# Editing an antibody against a DUF6898 protein

The target is a DUF6898 domain-containing protein from Rhodospirillales, and the sequence used may be just one domain of it. The binding site spans strands, neighbouring loops and a helical patch.

Target sequence: MGHSGMKDSDVIIEFIQIGAYVKVSAMHTPTMTEAVIVGPPSAGELVLQNNALRKLRYLLAKSETAGEGARGLVV

The binder is an antibody Fv, numbered sequentially along each chain.

Starting design: VH: QVQLQQSGPEDVKPGASVKISCKASGYSITSDLHLWNWVKQSPGKGLEWLAHILFDGSAYYNPSLKSRATLTVDKSSSTVYLELRSLTSEDSSVYYCARTSDVGDDIYIEYWGQGTTVTVSS VL: DIVMTQTPSSLPVSLGDQASISCRSSQSLLYGDDYTLLEWYLQKPGQSPKLLIYKVSNRFSGVPDRFSGSGSGTDFTLKISRVEAEDLGIYYCFQESSLPLTFGAGTKLELK

Predicted structure:
């Protein structure tokens, strides 16, 4: 049984403008696991946030089986 | 790994339009956030960034295109298109498609197509 | 538009020389928490451009450690510690700090 059941209250999301792009950080505070994505602001905050959360859910699930921290490339 | 394959060379007359395709293979499971860029290289000159597009159709165009370009996507085939209209001899160039990385928190252009030569001659 | 000025336009070298290529932006590329989207590309004859350096100083995977990038704000440098034949071609700097994205005019690294 994995513990990939992420609660919204356990996640801190930050948006940081970096030149022509936005960096979105989604941090799962109980595990200190962080997913970061970079995308154009024209995608909109909801799309950017959902992509960061999707990556975070993947990293949490991978971390439970491998014991690894956050990674950039997810396959 | 991602590979970008562009359509073949175009020989056209001034005033015509061309539509260049760029098809990706080896598609990554990330993400609607990939930016598909088009870059122009004129004979004996450097690189000029033209435009980029997301798979949702959101695009930004370099003002130097003077509204003569349209980018479109076909998400089902992982193909991006550049249409250039009202061509002049100054549009004779090699056109590259190029996609951003899908790694980490960094953004850069990682994958380049082989280029498509467009020749505009009367 | 941010103008990227590369110098020199042509850099003749002998194999084994150190080479240094300058790129200056018309506006600071420093953004946010010291985040600088400045990249270097190499285009060899008959090939598409290939990424060498991203975020000023990070070597892309597979790029030899004889390549190094440095700089901040408006002034950036690419150095090659010992030029090899496979390093010949045209080098471009590229900024992603402001739309439209812009390349430098290029520096041709060539044999004397």
């Amino acid at each position: 049984m994995g513990h990939s059941g992420m609660k919204d209250s356990d996640v801190i999301i930050e948006f940081i403008q970096i030149g022509a792009y936005v960096k979105v950080s989604a941090m799962h505070t109980p595990t200190m696991t962080e997913a970061v994505i970079v995308g154009p602001p024209s995608a909109g905050e909801l799309v950017l946030q959902n992509n960061a959360l999707r990556k975070l859910r993947y990293l949490l699930a991978k971390s439970e089986t491998a014991g690894e921290g956050a990674r950039g490339l997810v396959v | 790994q991602v590979q970008l394959q562009q359509s073949g060379p175009e020989d056209v007359k001034p005033g015509a339009s061309v539509k260049i395709s760029c098809k990706a293979s080896g598609y990554s499971i990330t993400s609607d956030l990939h930016l598909w860029n088009w870059v122009k290289q004129s004979p004996g000159k450097g690189l000029e960034w033209l435009a980029h597009i997301l798979f949702d159709g959101s695009a930004y165009y370099n003002p130097s295109l003077k509204s003569r370009a349209t980018l479109t996507v076909d998400k089902s085939s992982s193909t991006v298109y550049l249409e250039l209209r009202s061509l002049t001899s100054e549009d004779s160039s090699v056109y590259y498609c190029a996609r951003t990385s899908d790694v980490g928190d960094d953004i850069y252009i990682e994958y380049w197509g082989q280029g498509t030569t467009v020749t505009v001659s009367s | 538009d941010i103008v990227m000025t590369q110098t020199p336009s042509s850099l003749p070298v002998s194999l084994g020389d150190q080479a240094s290529i300058s790129c200056r932006s018309s506006q600071s590329l420093l953004y946010g928490d010291d985040y600088t989207l400045l990249e270097w590309y190499l285009q060899k004859p008959g090939q598409s451009p290939k990424l060498l350096i991203y975020k000023v100083s990070n070597r892309f995977s597979g790029v030899p450690d004889r390549f190094s990038g440095s700089g901040s704000g408006t002034d950036f440098t690419l150095k090659i510690s010992r030029v090899e034949a496979e390093d010949l071609g045209i080098y471009y700097c590229f900024q992603e700090s402001s739309l439209p994205l812009t390349f430098g005019a290029g520096t041709k690294l060539e044999l004397k």

All structures and binding effects here are computed predictions, so experiments might tell a different story.

At the start, the light chain covers target Ile18 through Tyr21. The heavy chain also meets Tyr21, then extends across target Val36, Ile37, Val38, Pro40 and Ala43 to the helical Leu48 and Asn51. Each candidate is built on the running best, initially the starting design.

## Heavy L35T

Problem: Does heavy L35T give the target a stronger partner than the running best?

Solution: No, a weaker one is predicted, and the edit is dropped. Heavy Leu35 rests against target Tyr21 and Pro40, while the threonine candidate cannot be placed reliably. A shorter, more polar side chain probably suits those rings poorly.

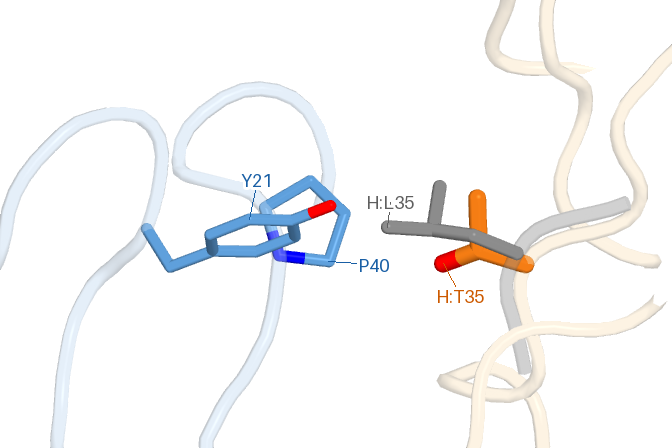
Heavy L35T beside target Tyr21 and Pro40, with the old side chain gray, the new one orange and target residues blue. Each close-up shows one of several predicted models, with close polar atoms joined by dashes; some don't hold up in repeat predictions, and the text doesn't count them.

## Light Y31H

Problem: Does light Y31H weaken binding?

Solution: No, predicted binding looks about the same, so the running best stays. Tyrosine touches target Ile18 and Gly19, and histidine keeps only Gly19. The binder also shifts: heavy Leu33 leaves target Leu48 while heavy Ile29 finds target Tyr58, perhaps offsetting the losses.

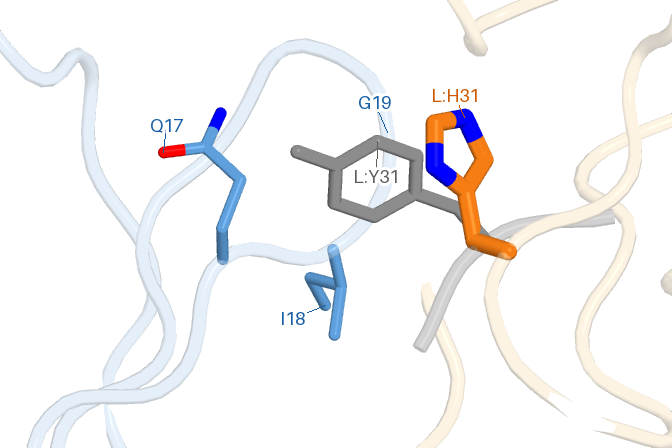
Light Y31H with target Gln17, Ile18 and Gly19.

## Heavy D105F

Problem: Would the heavy D105F candidate bind more weakly than the running best, or more strongly?

Solution: More weakly, the prediction says, so aspartate stays. Heavy Asp105 lies against target Val36. Phenylalanine might seem a natural partner for valine, but no dependable binding arrangement emerges. Added bulk or lost charge could be responsible.

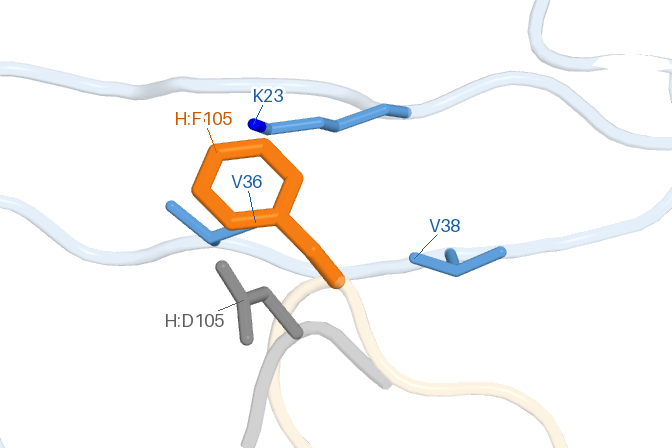
Heavy D105F laid onto the earlier pose, near target Lys23, Val36 and Val38.

## Heavy L35V

Problem: Does heavy L35V make a stronger partner for the target?

Solution: No, it is modelled as weaker and set aside. Valine is hydrophobic, yet it leaves the binder's placement as uncertain as threonine does. Both are short and branch near the backbone, suggesting that target Tyr21 and Pro40 call for leucine's reach.

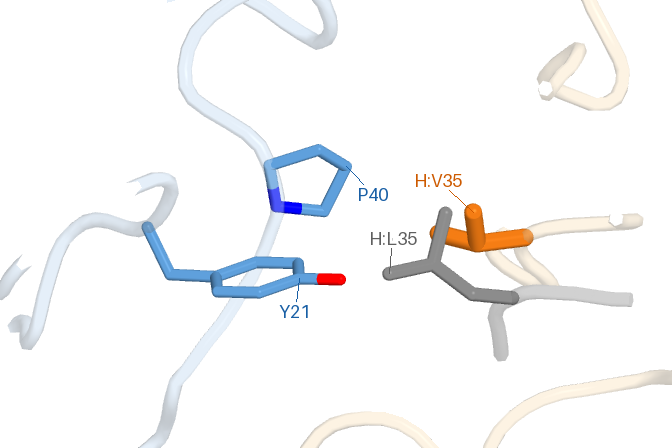
Heavy L35V with target Tyr21 and Pro40.

## Heavy D105I

Problem: Does heavy D105I weaken binding?

Solution: Yes, it is predicted to, and it is not kept. The aspartate's contact with target Val36 again gives way to an uncertain complex. Two differently shaped hydrophobic residues now fare worse, hinting that charge or polarity matters here.

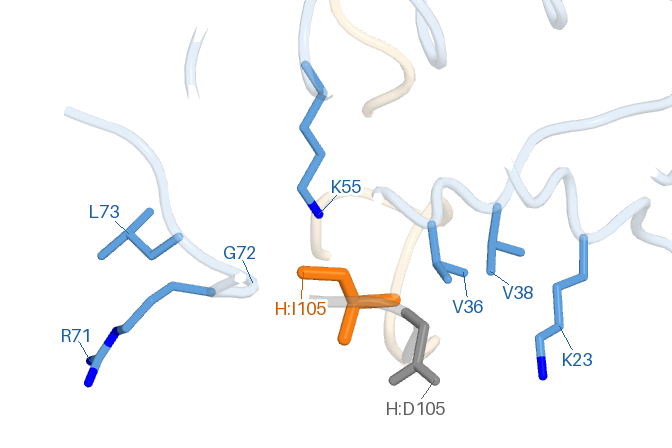
Heavy D105I laid onto the earlier pose, with target residues including Lys23, Val36, Val38 and Lys55.

## Heavy D32E/L54V/D56S/G104L

Problem: Would heavy D32E/L54V/D56S/G104L make binding weaker or stronger?

Solution: Far stronger, by prediction, and this becomes the running best. Heavy Asp32 only grazes target Asn51, whereas the longer glutamate settles against target Val47. Heavy Val54 keeps leucine's contacts with target Pro40 and Ala43, and heavy position 56 has no steady contact before or after.

Heavy Gly104 merely brushes target Val36 and Lys55, but Leu104 leans on target Ile37 and forms a backbone hydrogen bond with Val38. Heavy Ser58 also gains target Ser42. Pairing with the strand's backbone may help anchor the loop, though no single edit can claim the gain.

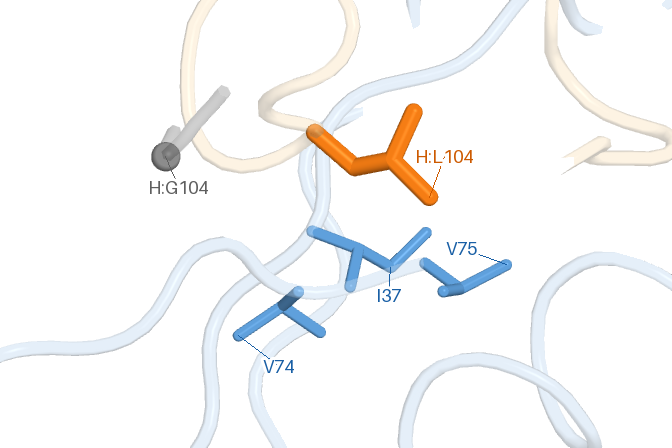
Heavy G104L near target Ile37, Val74 and Val75, with the old binder laid onto the new pose.

## Light L101F

Problem: Does light L101F give the target a stronger partner than the running best?

Solution: Yes, a stronger one is predicted, and the edit carries forward. Leucine hardly reaches target Ala20 and Tyr21, while phenylalanine presses against both, plausibly filling a gap. Light Leu99 also gains contact with target Ala20, although light Glu96 loses its backbone hydrogen bond to that residue.

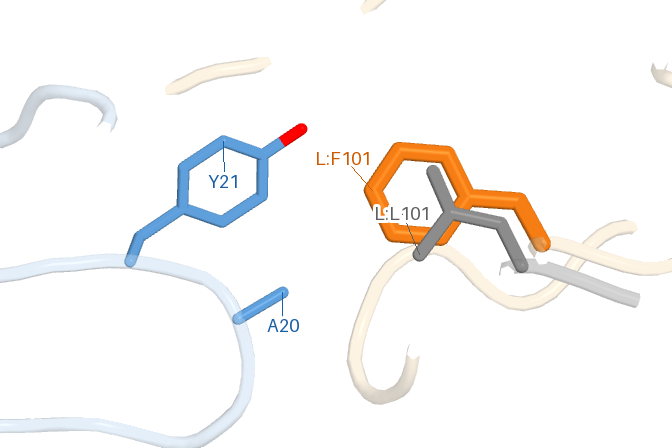
Light L101F with target Ala20 and Tyr21.

## Heavy L33F/L35D/V54L/L104G

Problem: Does heavy L33F/L35D/V54L/L104G weaken binding?

Solution: Yes, predicted binding falls sharply, and the candidate is discarded. In the running best, heavy Leu33 meets target Leu48 and Asn51, and the other edited residues cover target Tyr21, Ile37, Val38, Pro40 and Ala43. The candidate has no trustworthy placement. Burying a charge at heavy position 35 is a plausible cost, but that edit is not isolated.

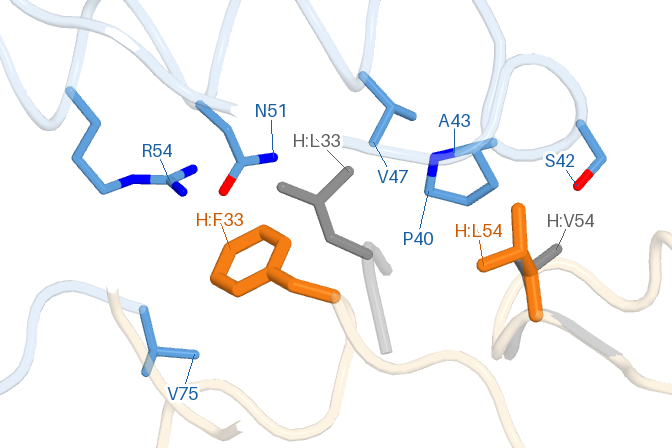
Heavy L33F/V54L laid onto the earlier pose, with target residues including Pro40, Ala43, Val47 and Asn51.

## Heavy L104G

Problem: Would heavy L104G alone bind the target more weakly, or more strongly?

Solution: Probably neither: the predictions are roughly equal, and leucine stays. Glycine gives up target Ile37 but keeps the backbone hydrogen bond to Val38. Meanwhile heavy Val103 takes over target Ile37, and heavy Asp105 meets target Val36. The leucine side chain seems dispensable here, perhaps because its neighbours compensate.

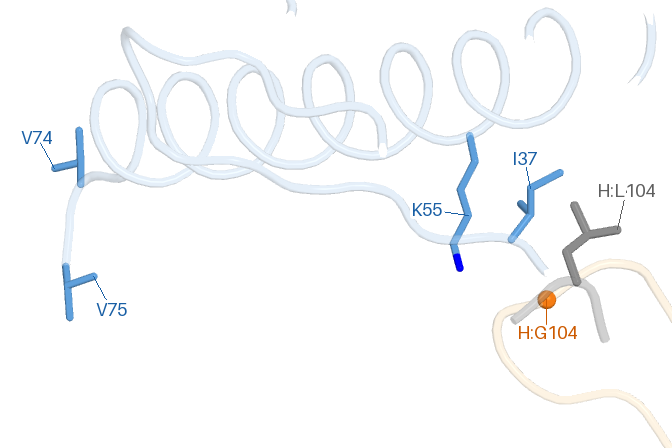
Heavy L104G with target Ile37, Lys55, Val74 and Val75.

## Heavy L33F/L35G/D105H and light Y31H

Problem: Does heavy L33F/L35G/D105H with light Y31H make a stronger partner?

Solution: No, a far weaker one is predicted, and none of the edits is kept. The complex is too uncertain to read new contacts from. Glycine removes the side chain resting on target Tyr21 and Pro40, and heavy His105 replaces an aspartate that now forms a salt bridge with target Lys55. The other edits alter residues facing target Leu48, Asn51, Ile18 and Gly19, so the blame cannot be apportioned.

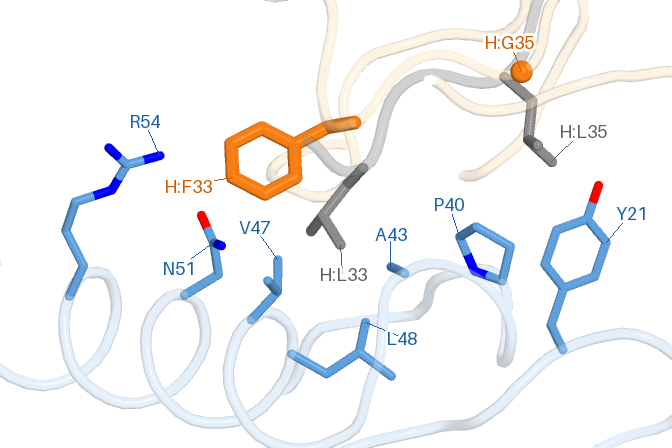
Heavy L33F/L35G with target residues including Tyr21, Pro40, Leu48 and Asn51.

## Light E96W

Problem: Does light E96W weaken binding?

Solution: Yes, by a large predicted margin, so glutamate stays. Light Glu96 both touches and hydrogen-bonds to target Tyr21, which tryptophan only skims. The binder shifts, separating heavy Leu104 from target Ile37 and Val38, and heavy Ile107 from target Tyr21. New contacts, heavy Leu104 with target Tyr58 and light Tyr35 with target Val36, apparently cannot compensate. Tryptophan is probably too bulky, and it lacks glutamate's acceptor oxygens.

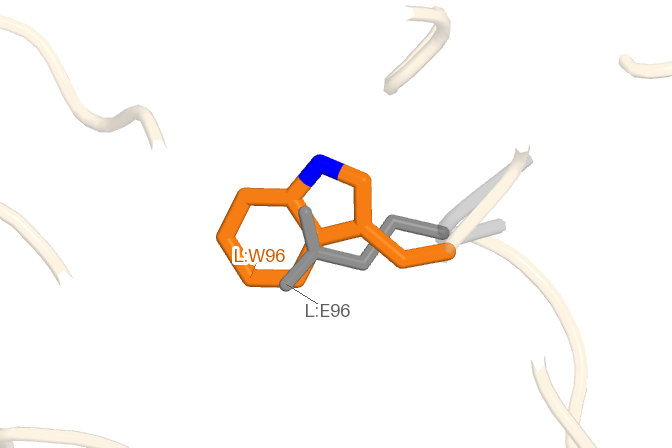
Light E96W with the old binder laid onto the new pose and no target residue close enough to draw.

## Light L37I

Problem: Would the light L37I candidate bind more weakly than the running best, or more strongly?

Solution: More weakly, as modelled, and it is dropped. Both side chains touch target Tyr21, so the losses lie elsewhere: heavy Val54 leaves target Pro40, and heavy Leu104 loses target Ile37 and the hydrogen bond to Val38. Branching nearer the backbone may disturb the neighbouring loops, though the local contact does not explain the result.

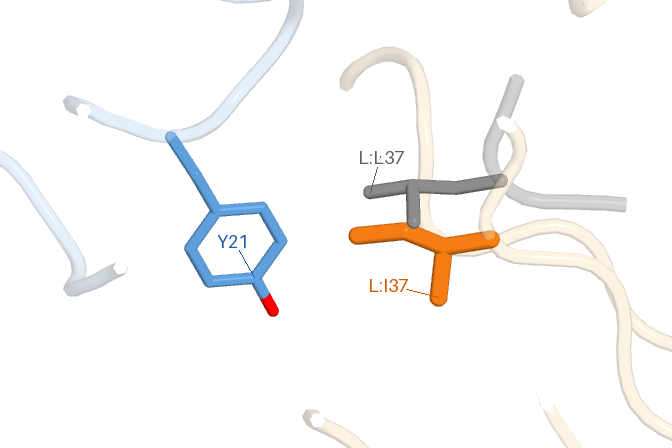
Light L37I beside target Tyr21.

## Heavy L104V

Problem: Does heavy L104V offer the target a stronger partner?

Solution: No, an equivalent one is predicted, leaving the running best unchanged. Valine preserves both the contact with target Ile37 and the backbone hydrogen bond to Val38. Glycine, valine and leucine all support that bond in this design, which may explain their similar results.

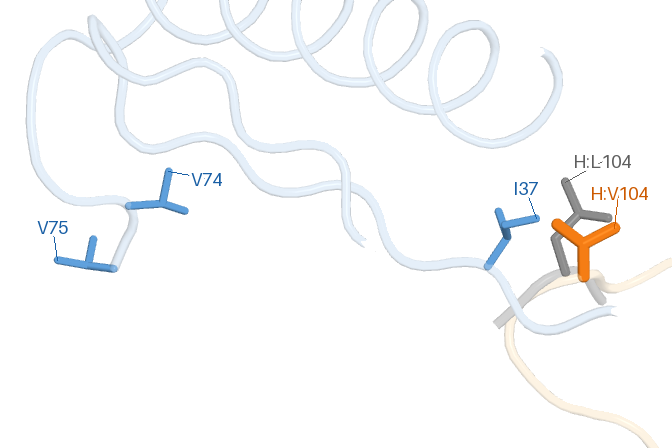
Heavy L104V with target Ile37, Val74 and Val75.

## Light L37F

Problem: Does light L37F weaken binding?

Solution: No, it strengthens predicted binding and joins the running best. Leucine meets only target Tyr21, whereas phenylalanine spans Ile18, Tyr21 and Val38. Heavy Leu104 also gains target Lys55. The broad ring seems to cover hydrophobic strand surface that neither leucine nor isoleucine reaches.

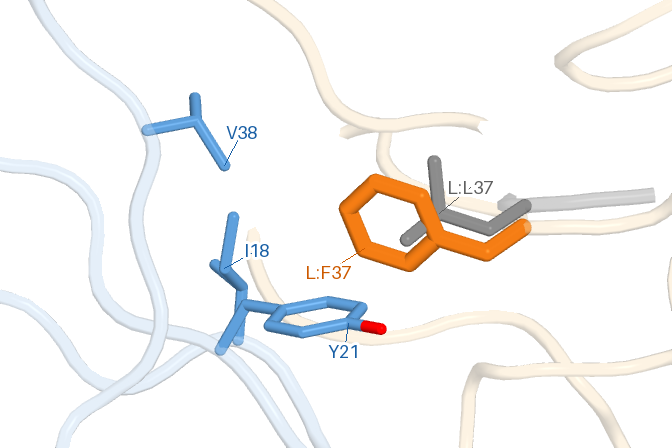
Light L37F with target Ile18, Tyr21 and Val38.

## Light S98Y

Problem: Would light S98Y make binding weaker or stronger?

Solution: Weaker, according to the prediction, so serine stays. Serine lightly brushes target Ala20, while tyrosine lies against target Gly19. That contact does not explain the decline, though a large ring may fit awkwardly beside this loop.

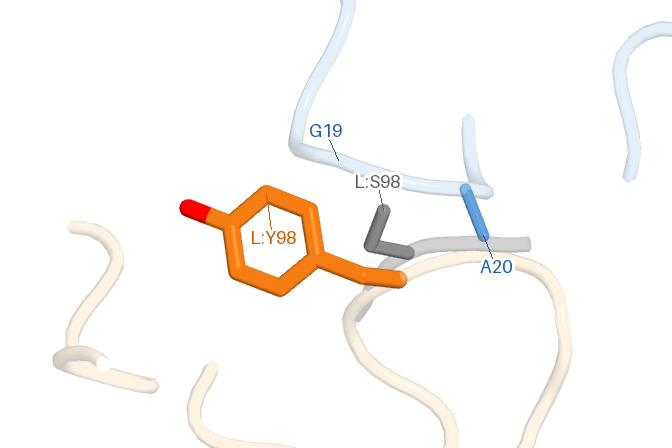
Light S98Y with target Gly19 and Ala20.

## The resulting design

The overall best carries heavy D32E/L54V/D56S/G104L and light L37F/L101F. It is predicted to bind far better than the starting design, with a confidently modelled interface.

Final design: VH: QVQLQQSGPEDVKPGASVKISCKASGYSITSELHLWNWVKQSPGKGLEWLAHIVFSGSAYYNPSLKSRATLTVDKSSSTVYLELRSLTSEDSSVYYCARTSDVLDDIYIEYWGQGTTVTVSS VL: DIVMTQTPSSLPVSLGDQASISCRSSQSLLYGDDYTFLEWYLQKPGQSPKLLIYKVSNRFSGVPDRFSGSGSGTDFTLKISRVEAEDLGIYYCFQESSLPFTFGAGTKLELK

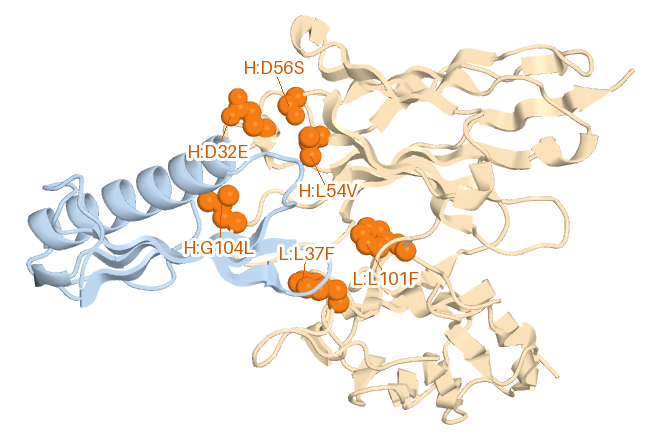
The final complex, with the target pale blue, the binder pale orange and side chains that differ from the start as orange spheres.

## What this target wants

The predictions favor surrounding target Tyr21 with hydrophobic side chains: phenylalanines at light 37 and 101, leucine at heavy 35 and the unedited heavy Ile107. Light Glu96 supplies a hydrogen-bond partner among them. Nearby, light Tyr31 and Tyr35 cover target Ile18, and light Ser97 bonds to the backbone of target Ala20.

They also favor a backbone hydrogen bond from heavy 104 to target Val38, with glycine, valine or leucine tolerated, and aspartate at heavy 105. Heavy Glu32, Leu33 and Val54 cover the target's helical patch and the loop around Pro40, though their separate contributions are untested.

The predictions argue against short side chains at heavy 35, hydrophobic ones at heavy 105, isoleucine at light 37, and large aromatics at light 96 or 98. Added rings do best where they extend hydrophobic packing around target Tyr21 and leave its hydrogen bond to light Glu96 intact.